The target is a thermonuclease family protein from a Gammaproteobacteria bacterium.

Target sequence: MCTVAGHLPGRVVRVLDGDRIVIDQRGVQTQVALAGIDAPELNQPWGQTAAAELYRTLGGAFVVVETATGNRNGVYGRIVFESRDIALDLLRLGLAWSTEPRDPGDARPHPYNVAEESARAARRGLWSDPTPIPPWEWRRHGPDAAD

Starting nanobody, numbered sequentially along its chain: QVQLVESGGGLVQAGGSLRLSCAASGRTLGLVTRGWFRQAPGKEREIVGAINWFNGNTYYADSVRGRVTISRDYAQNTVYLQMNSLKPEDTAVYYCAAKNSFEYDLPTEPEDYDYWGQGTQVTVSS

Predicted structure:
Amino acid sequence: MCTVAGHLPGRVVRVLDGDRIVIDQRGVQTQVALAGIDAPELNQPWGQTAAAELYRTLGGAFVVVETATGNRNGVYGRIVFESRDIALDLLRLGLAWSTEPRDPGDARPHPYNVAEESARAARRGLWSDPTPIPPWEWRRHGPDAAD
Amino acid sequence: QVQLVESGGGLVQAGGSLRLSCAASGRTLGLVTRGWFRQAPGKEREIVGAINWFNGNTYYADSVRGRVTISRDYAQNTVYLQMNSLKPEDTAVYYCAAKNSFEYDLPTEPEDYDYWGQGTQVTVSS
């Protein structure tokens, strides 16, 4: 059963890429990944743009992350900031892929899947490329990420 | 590849003013923190100030506070250091620096910065 298991407050002190941030609460830093999306890697086309947009929105902001059950190191969560679901906004801009399950029989698809389809139809962001490579494929076959 | 190029250094009389420029080129989107450092003869490199490229927050070292201003020009991808009321002790090589990280806080130590310009000499005569 996947429900919101907790709330993790903190100030966003760093953006790692388009779907991962670091929050600080009283000196304890926690890495948080935005649940339900996968953004391009920093070394991938659109990766810097996605990270910059996330930073523009959340850098320095105080947030409360809605975390899911089963969290270990590397928290997954949802962030609503100024009444906006941040992951949803990234999807609408064409700066991330939805990772929510697609059920062909479901008459009401997940809002993240709807937002991605809207960005695809409008050719926003990464959808302006004719053959965009998903981040999970980039991680398998992309350039060595050693810095 | 990132390049930082300083300009605007030179000789100026005490009490005068000078504006330094630092133009950035290459993959600069992640250069959130940009800063100015200086190194006088026989001294260690020290921060003059820094700016957050995205939100404009600034930091100034106590030795220059009230006499310098850091500003930015998005179109030219350039940060400026305006120095007023210059003193002979401001004589130094001035360096532009940047950190390739989407961080909120402005680091003040040279080892925190990833990219450096070649430096420009500022000489303040008495």

All structures and binding effects here are predictions from modelled interfaces, not measurements.

## Candidate 1: positions 29, 101 and 104

The nanobody's Leu29 changes to Ser, Ser101 to Ile and Tyr104 to Phe. Together they bring a large predicted loss.

In the starting design, Leu29 in CDR1 rests on the target helix at Gln48, Thr49 and Ala52. In CDR3, Ser101 grazes target Arg14, while Tyr104 pairs its backbone with target Val13 and lies against Val13, Gly59 and Gly60. The candidate has no reliable placement, and no single edit can be blamed. The starting design remains the current lead.

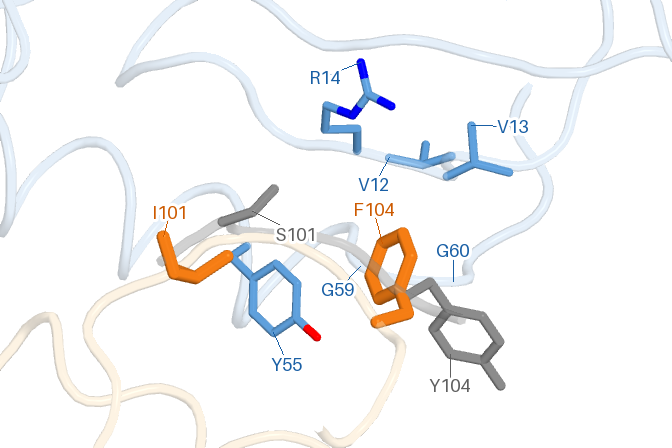
Tyr104 to Phe and Ser101 to Ile near target Val13, Arg14 and Tyr55, with old side chains gray, new ones orange and target residues blue. These views use one predicted model apiece and draw its polar contacts as dashes; some don't hold up in repeat predictions, and the text doesn't count them.

## Candidate 2: position 104

With Tyr104 to Asp alone, the nanobody is far less likely to bind, by the model.

No dependable binding arrangement emerges. Aspartate is short and charged, so it probably makes a poor cover for the largely nonpolar patch at target Val13 and the glycines. The edit is dropped.

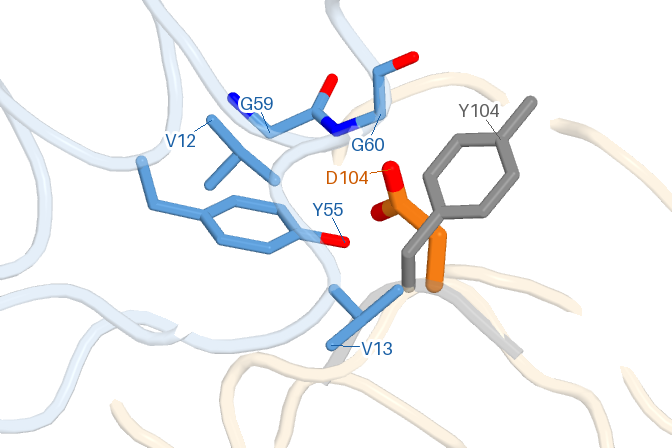
Tyr104 to Asp beside target Val13, Gly59 and Gly60.

## Candidate 3: position 54

Phe54 to Tyr, in CDR2, is expected to enhance affinity.

Both rings lie against Ala52 and Tyr55 of the target helix. The added hydroxyl finds no evident partner, and the nanobody's Leu29 loses touch with Ala52, so the contacts do not explain the gain. This candidate becomes the current lead.

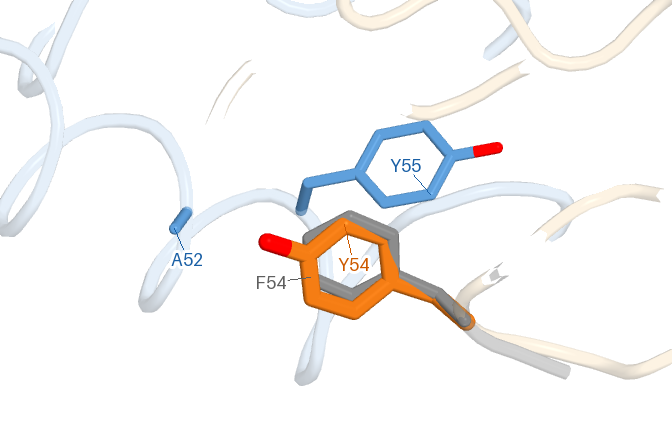
Phe54 to Tyr beside target Ala52 and Tyr55.

## Candidate 4: position 103

Changing Glu103 to Val makes the design rank far worse.

In the current lead, this CDR3 glutamate lies along target Arg14, and its backbone hydrogen-bonds to target Tyr55. With valine, the model cannot place the nanobody convincingly. A short, neutral side chain presumably cannot replace an acid that complements arginine's positive charge. Glu103 stays.

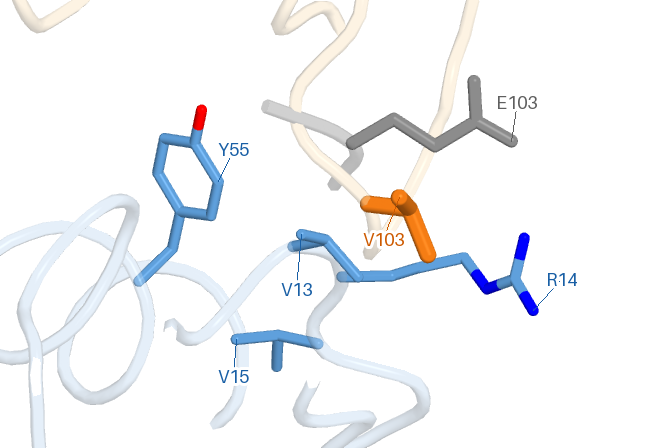
Glu103 to Val near target Arg14 and Tyr55.

## Candidate 5: position 54

Tyr54 to Ser is predicted to bind much worse.

Tyrosine covers target Ala52 and Tyr55, whereas the serine candidate has no well-defined position on the target. Serine keeps a hydroxyl but gives up the ring, suggesting that the broad aromatic face matters here. The current lead keeps Tyr54.

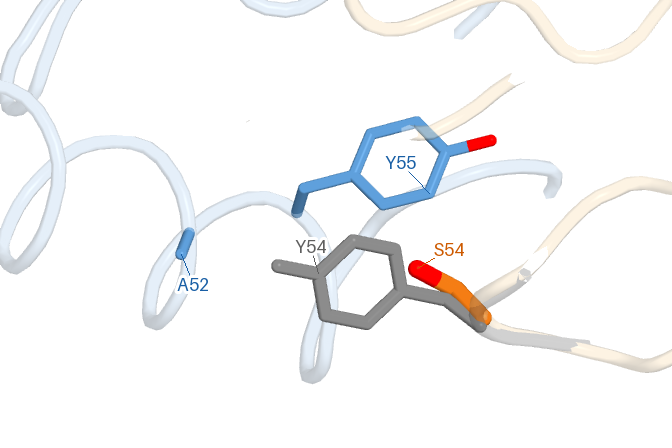
Tyr54 to Ser next to target Ala52 and Tyr55.

## Candidate 6: position 104

Tyr104 to Leu gives a predicted gain.

Leucine preserves the backbone hydrogen bond with target Val13 and the contact with Val13 and Gly60, and it also reaches target Tyr55. A branched hydrocarbon may fit among these residues more snugly than a flat ring, without the cost of burying aspartate's charge. Leu104 joins Tyr54 in the current lead.

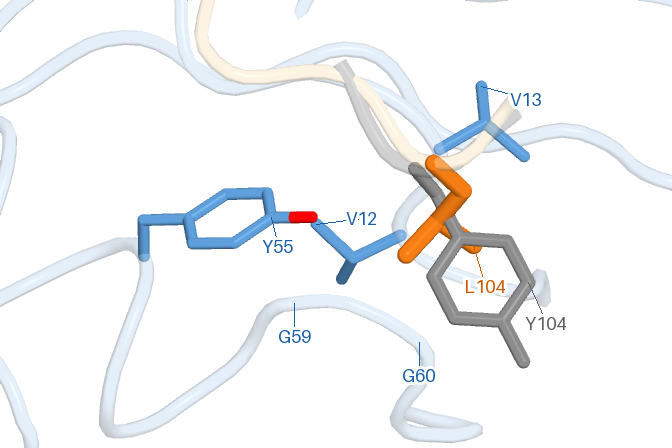
Tyr104 to Leu among target Val13, Tyr55 and Gly60.

## Candidate 7: positions 29, 30 and 103

This candidate combines Leu29 to Met, Gly30 to Val and Glu103 to Ser, and it ranks worse.

Met29 keeps leucine's contact with target Gln48 and Thr49 and extends to Ala52. Val30 leans on Gln48 but lacks glycine's backbone hydrogen bond to it. Ser103 retains the backbone bond to target Tyr55 while losing Arg14. Either loss could matter, but the effects cannot be separated. None of the edits is kept.

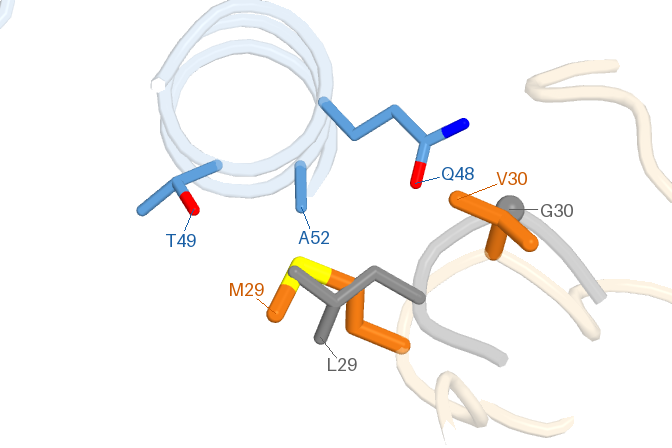
Leu29 to Met and Gly30 to Val along target Gln48, Thr49 and Ala52.

## Candidate 8: position 102

Phe102 to Tyr, in CDR3, is expected to reduce affinity.

Either residue pairs its backbone with target Val15 and nestles between that strand and the helix, against Val15, Ala51, Ala52 and Tyr55. Tyrosine adds hydrogen bonds to the side chain and backbone of target Gln48, so the contacts alone do not account for the loss. Taking a hydroxyl out of water has a cost that new bonds may not repay. The current lead is unchanged.

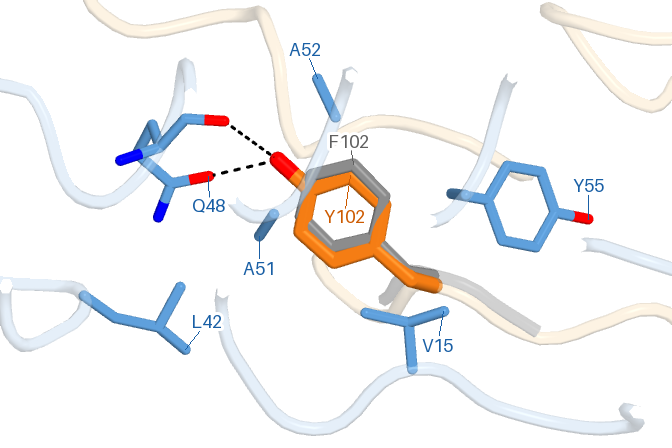
Phe102 to Tyr among target Val15, Gln48, Ala51, Ala52 and Tyr55.

## Candidate 9: positions 27, 52 and 102

Here the edits are Arg27 to Leu, Asn52 to Asp and Phe102 to Tyr. The combination is predicted to bind better.

Arg27 in CDR1 only brushes target Leu42 and Gln48, and Leu27 makes no lasting contact. Asp52 in CDR2 keeps asparagine's hydrogen bond to target Tyr55 and now also sits against that residue. Tyr102 again bonds to Gln48. Elsewhere, the nanobody's Leu29 regains target Ala52 and its Tyr54 reaches target Arg56, while Gly30 loses its bond to Gln48.

Since Tyr102 alone ranks worse, the gain appears to need one or both accompanying edits, though neither is tested separately. All three enter the current lead.

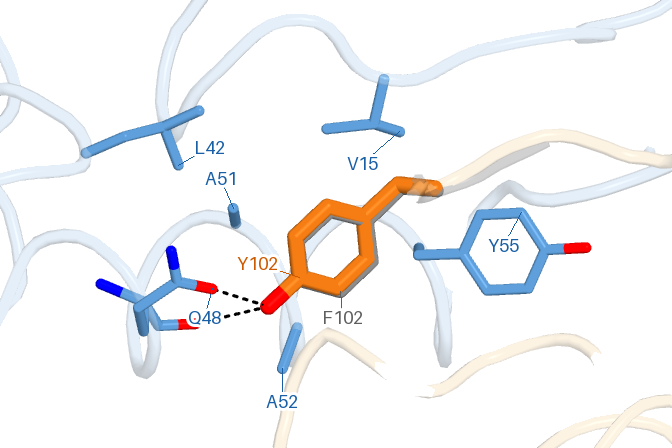
Phe102 to Tyr, with target Val15, Leu42, Gln48 and Tyr55 around it.

## Candidate 10: position 103

Glu103 to Val, now applied to the current lead, brings a predicted loss.

The glutamate's salt bridge with target Arg14 and its backbone bond to Tyr55 disappear. The nanobody docks differently, with the Val103 backbone bonded to target Arg124. This suggests that the charge pair helps hold CDR3 at its site, and Glu103 is retained.

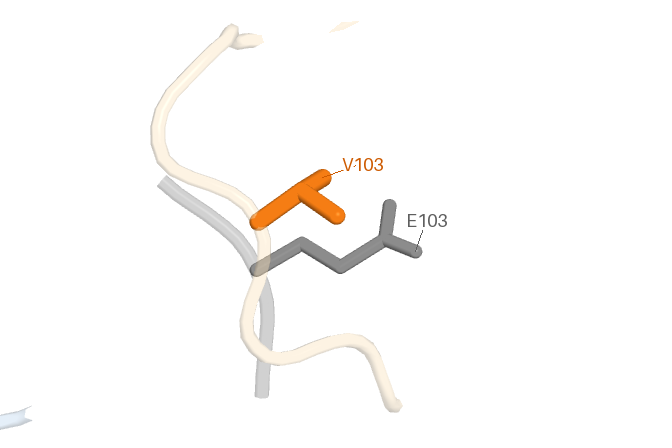
A close-up of Glu103 to Val.

## Candidate 11: positions 54, 102 and 103

With Tyr54 to His, Tyr102 to Phe and Glu103 to Gln, the design ranks far worse.

His54 touches target Tyr55 but no longer Arg56. Phe102 keeps the nonpolar contacts and backbone pairing but lacks the bonds to Gln48. Gln103 resembles glutamate without the charge, and loses Arg14. New contacts from the nanobody's Leu27, Leu29 and Gly30 to Gln48 evidently do not compensate. Each edit's share is unknown, and all are discarded.

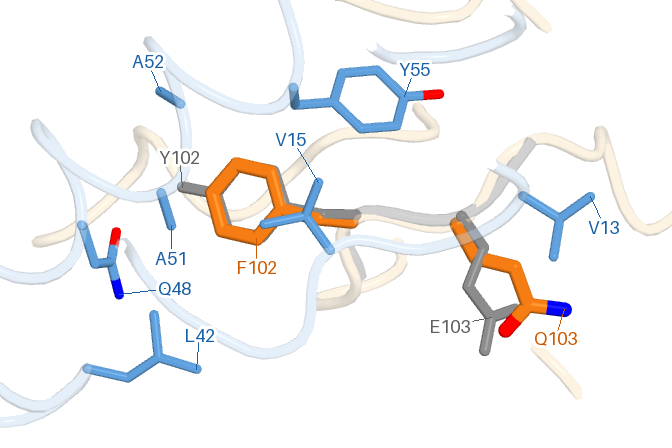
Tyr102 to Phe and Glu103 to Gln near target Val15, Gln48 and Tyr55.

## Candidate 12: position 102

Tyr102 to Ser is expected to reduce affinity sharply.

The contacts with target Val15 and the helix vanish, and the nanobody shifts to another orientation, where the Ser102 backbone bonds to target Arg124. Serine is probably too small to fill the space between strand and helix, so the ring looks like an anchor. Tyr102 stays.

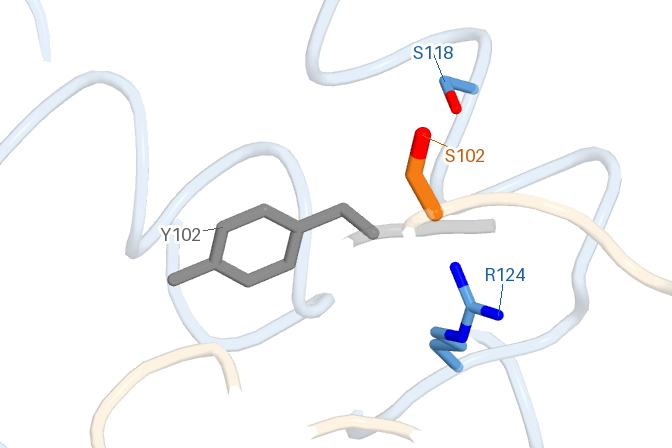
Tyr102 to Ser, drawn with target Ser118 and Arg124.

## Candidate 13: position 54

After Tyr54 to Trp, the nanobody is less likely to bind, by the model.

Tryptophan keeps contact with target Tyr55 and Arg56 and adds Ala52, yet the wider coverage does not help. The contacts give no clear reason, although the fused rings may be awkwardly large here. The edit is not kept.

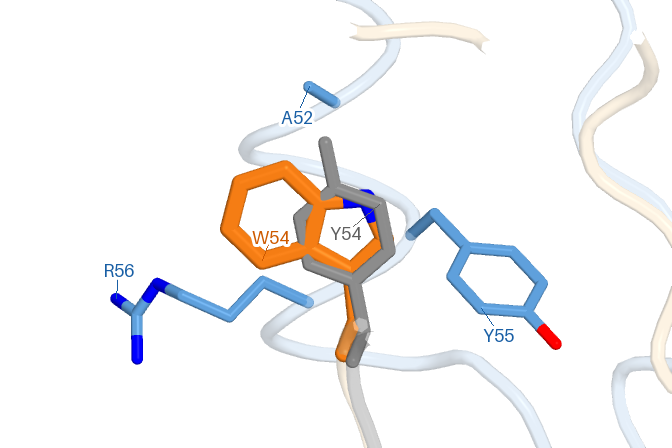
Tyr54 to Trp against target Ala52, Tyr55 and Arg56.

## Candidate 14: position 30

Gly30 to Ala, in CDR1, yields a predicted gain.

Both residues merely skim target Gln48, so no new contact explains it. Alanine allows fewer backbone conformations than glycine and may steady the loop. This candidate becomes the current lead.

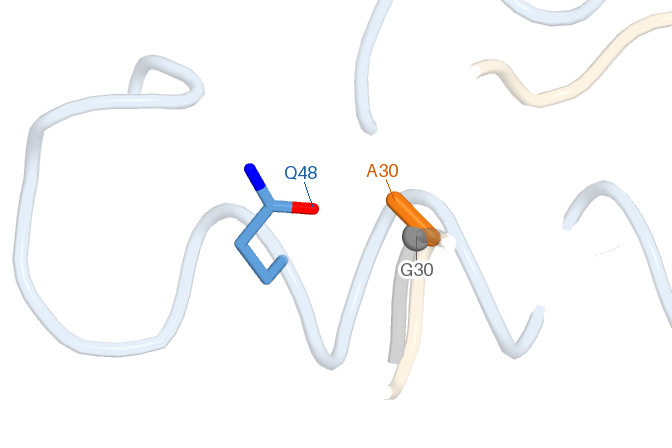
Gly30 to Ala near target Gln48.

## Candidate 15: position 29

Leu29 to His leaves the predicted affinity about the same.

Histidine keeps contact with target Gln48 and Ala52 but loses Thr49. This part of the helix offers both polar and nonpolar groups, which may explain its tolerance. The current lead keeps Leu29.

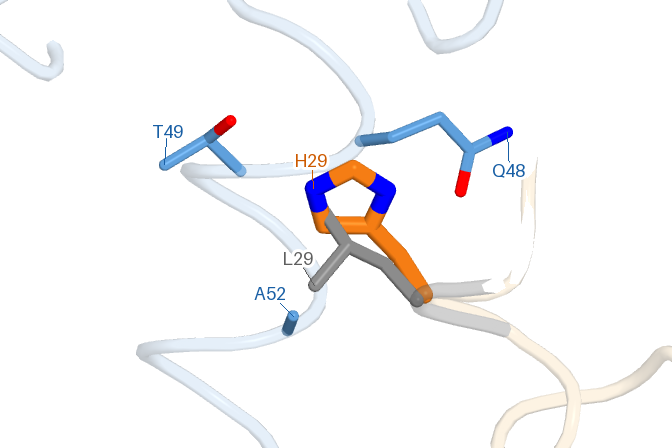
Leu29 to His beside target Gln48, Thr49 and Ala52.

## What the predictions favor

The best design is candidate 14: QVQLVESGGGLVQAGGSLRLSCAASGLTLALVTRGWFRQAPGKEREIVGAIDWYNGNTYYADSVRGRVTISRDYAQNTVYLQMNSLKPEDTAVYYCAAKNSYELDLPTEPEDYDYWGQGTQVTVSS

It carries Arg27 to Leu, Gly30 to Ala, Asn52 to Asp, Phe54 to Tyr, Phe102 to Tyr and Tyr104 to Leu. It is predicted to bind far better than the starting nanobody, with a confidently modelled interface.

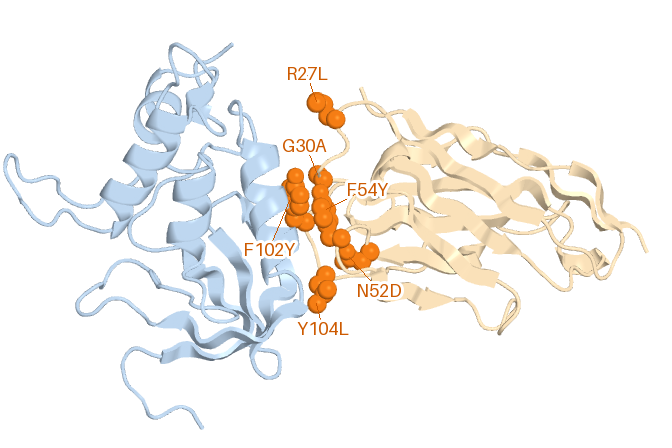
The final complex, with the target pale blue, the nanobody pale orange and side chains that differ from the start as orange spheres.

The predictions favor a CDR3 that pairs its backbone with the target strand at Val13 and Val15. Nanobody position 102 needs an aromatic ring between strand and helix, with tyrosine gaining only alongside the edits at 27 and 52. Position 103 favors glutamate opposite target Arg14, and 104 favors leucine over target Val13 and Gly60.

Against the helix, the model prefers tyrosine at nanobody position 54, while the nanobody's Val32 and Asp52 help surround target Tyr55. In CDR1, position 29 accepts leucine or histidine, and 30 favors alanine over glycine.

The predictions argue against serine at 54 or 102, tryptophan at 54, aspartate at 104 and removing the charge at 103. They also caution against choosing an edit simply because it adds contacts.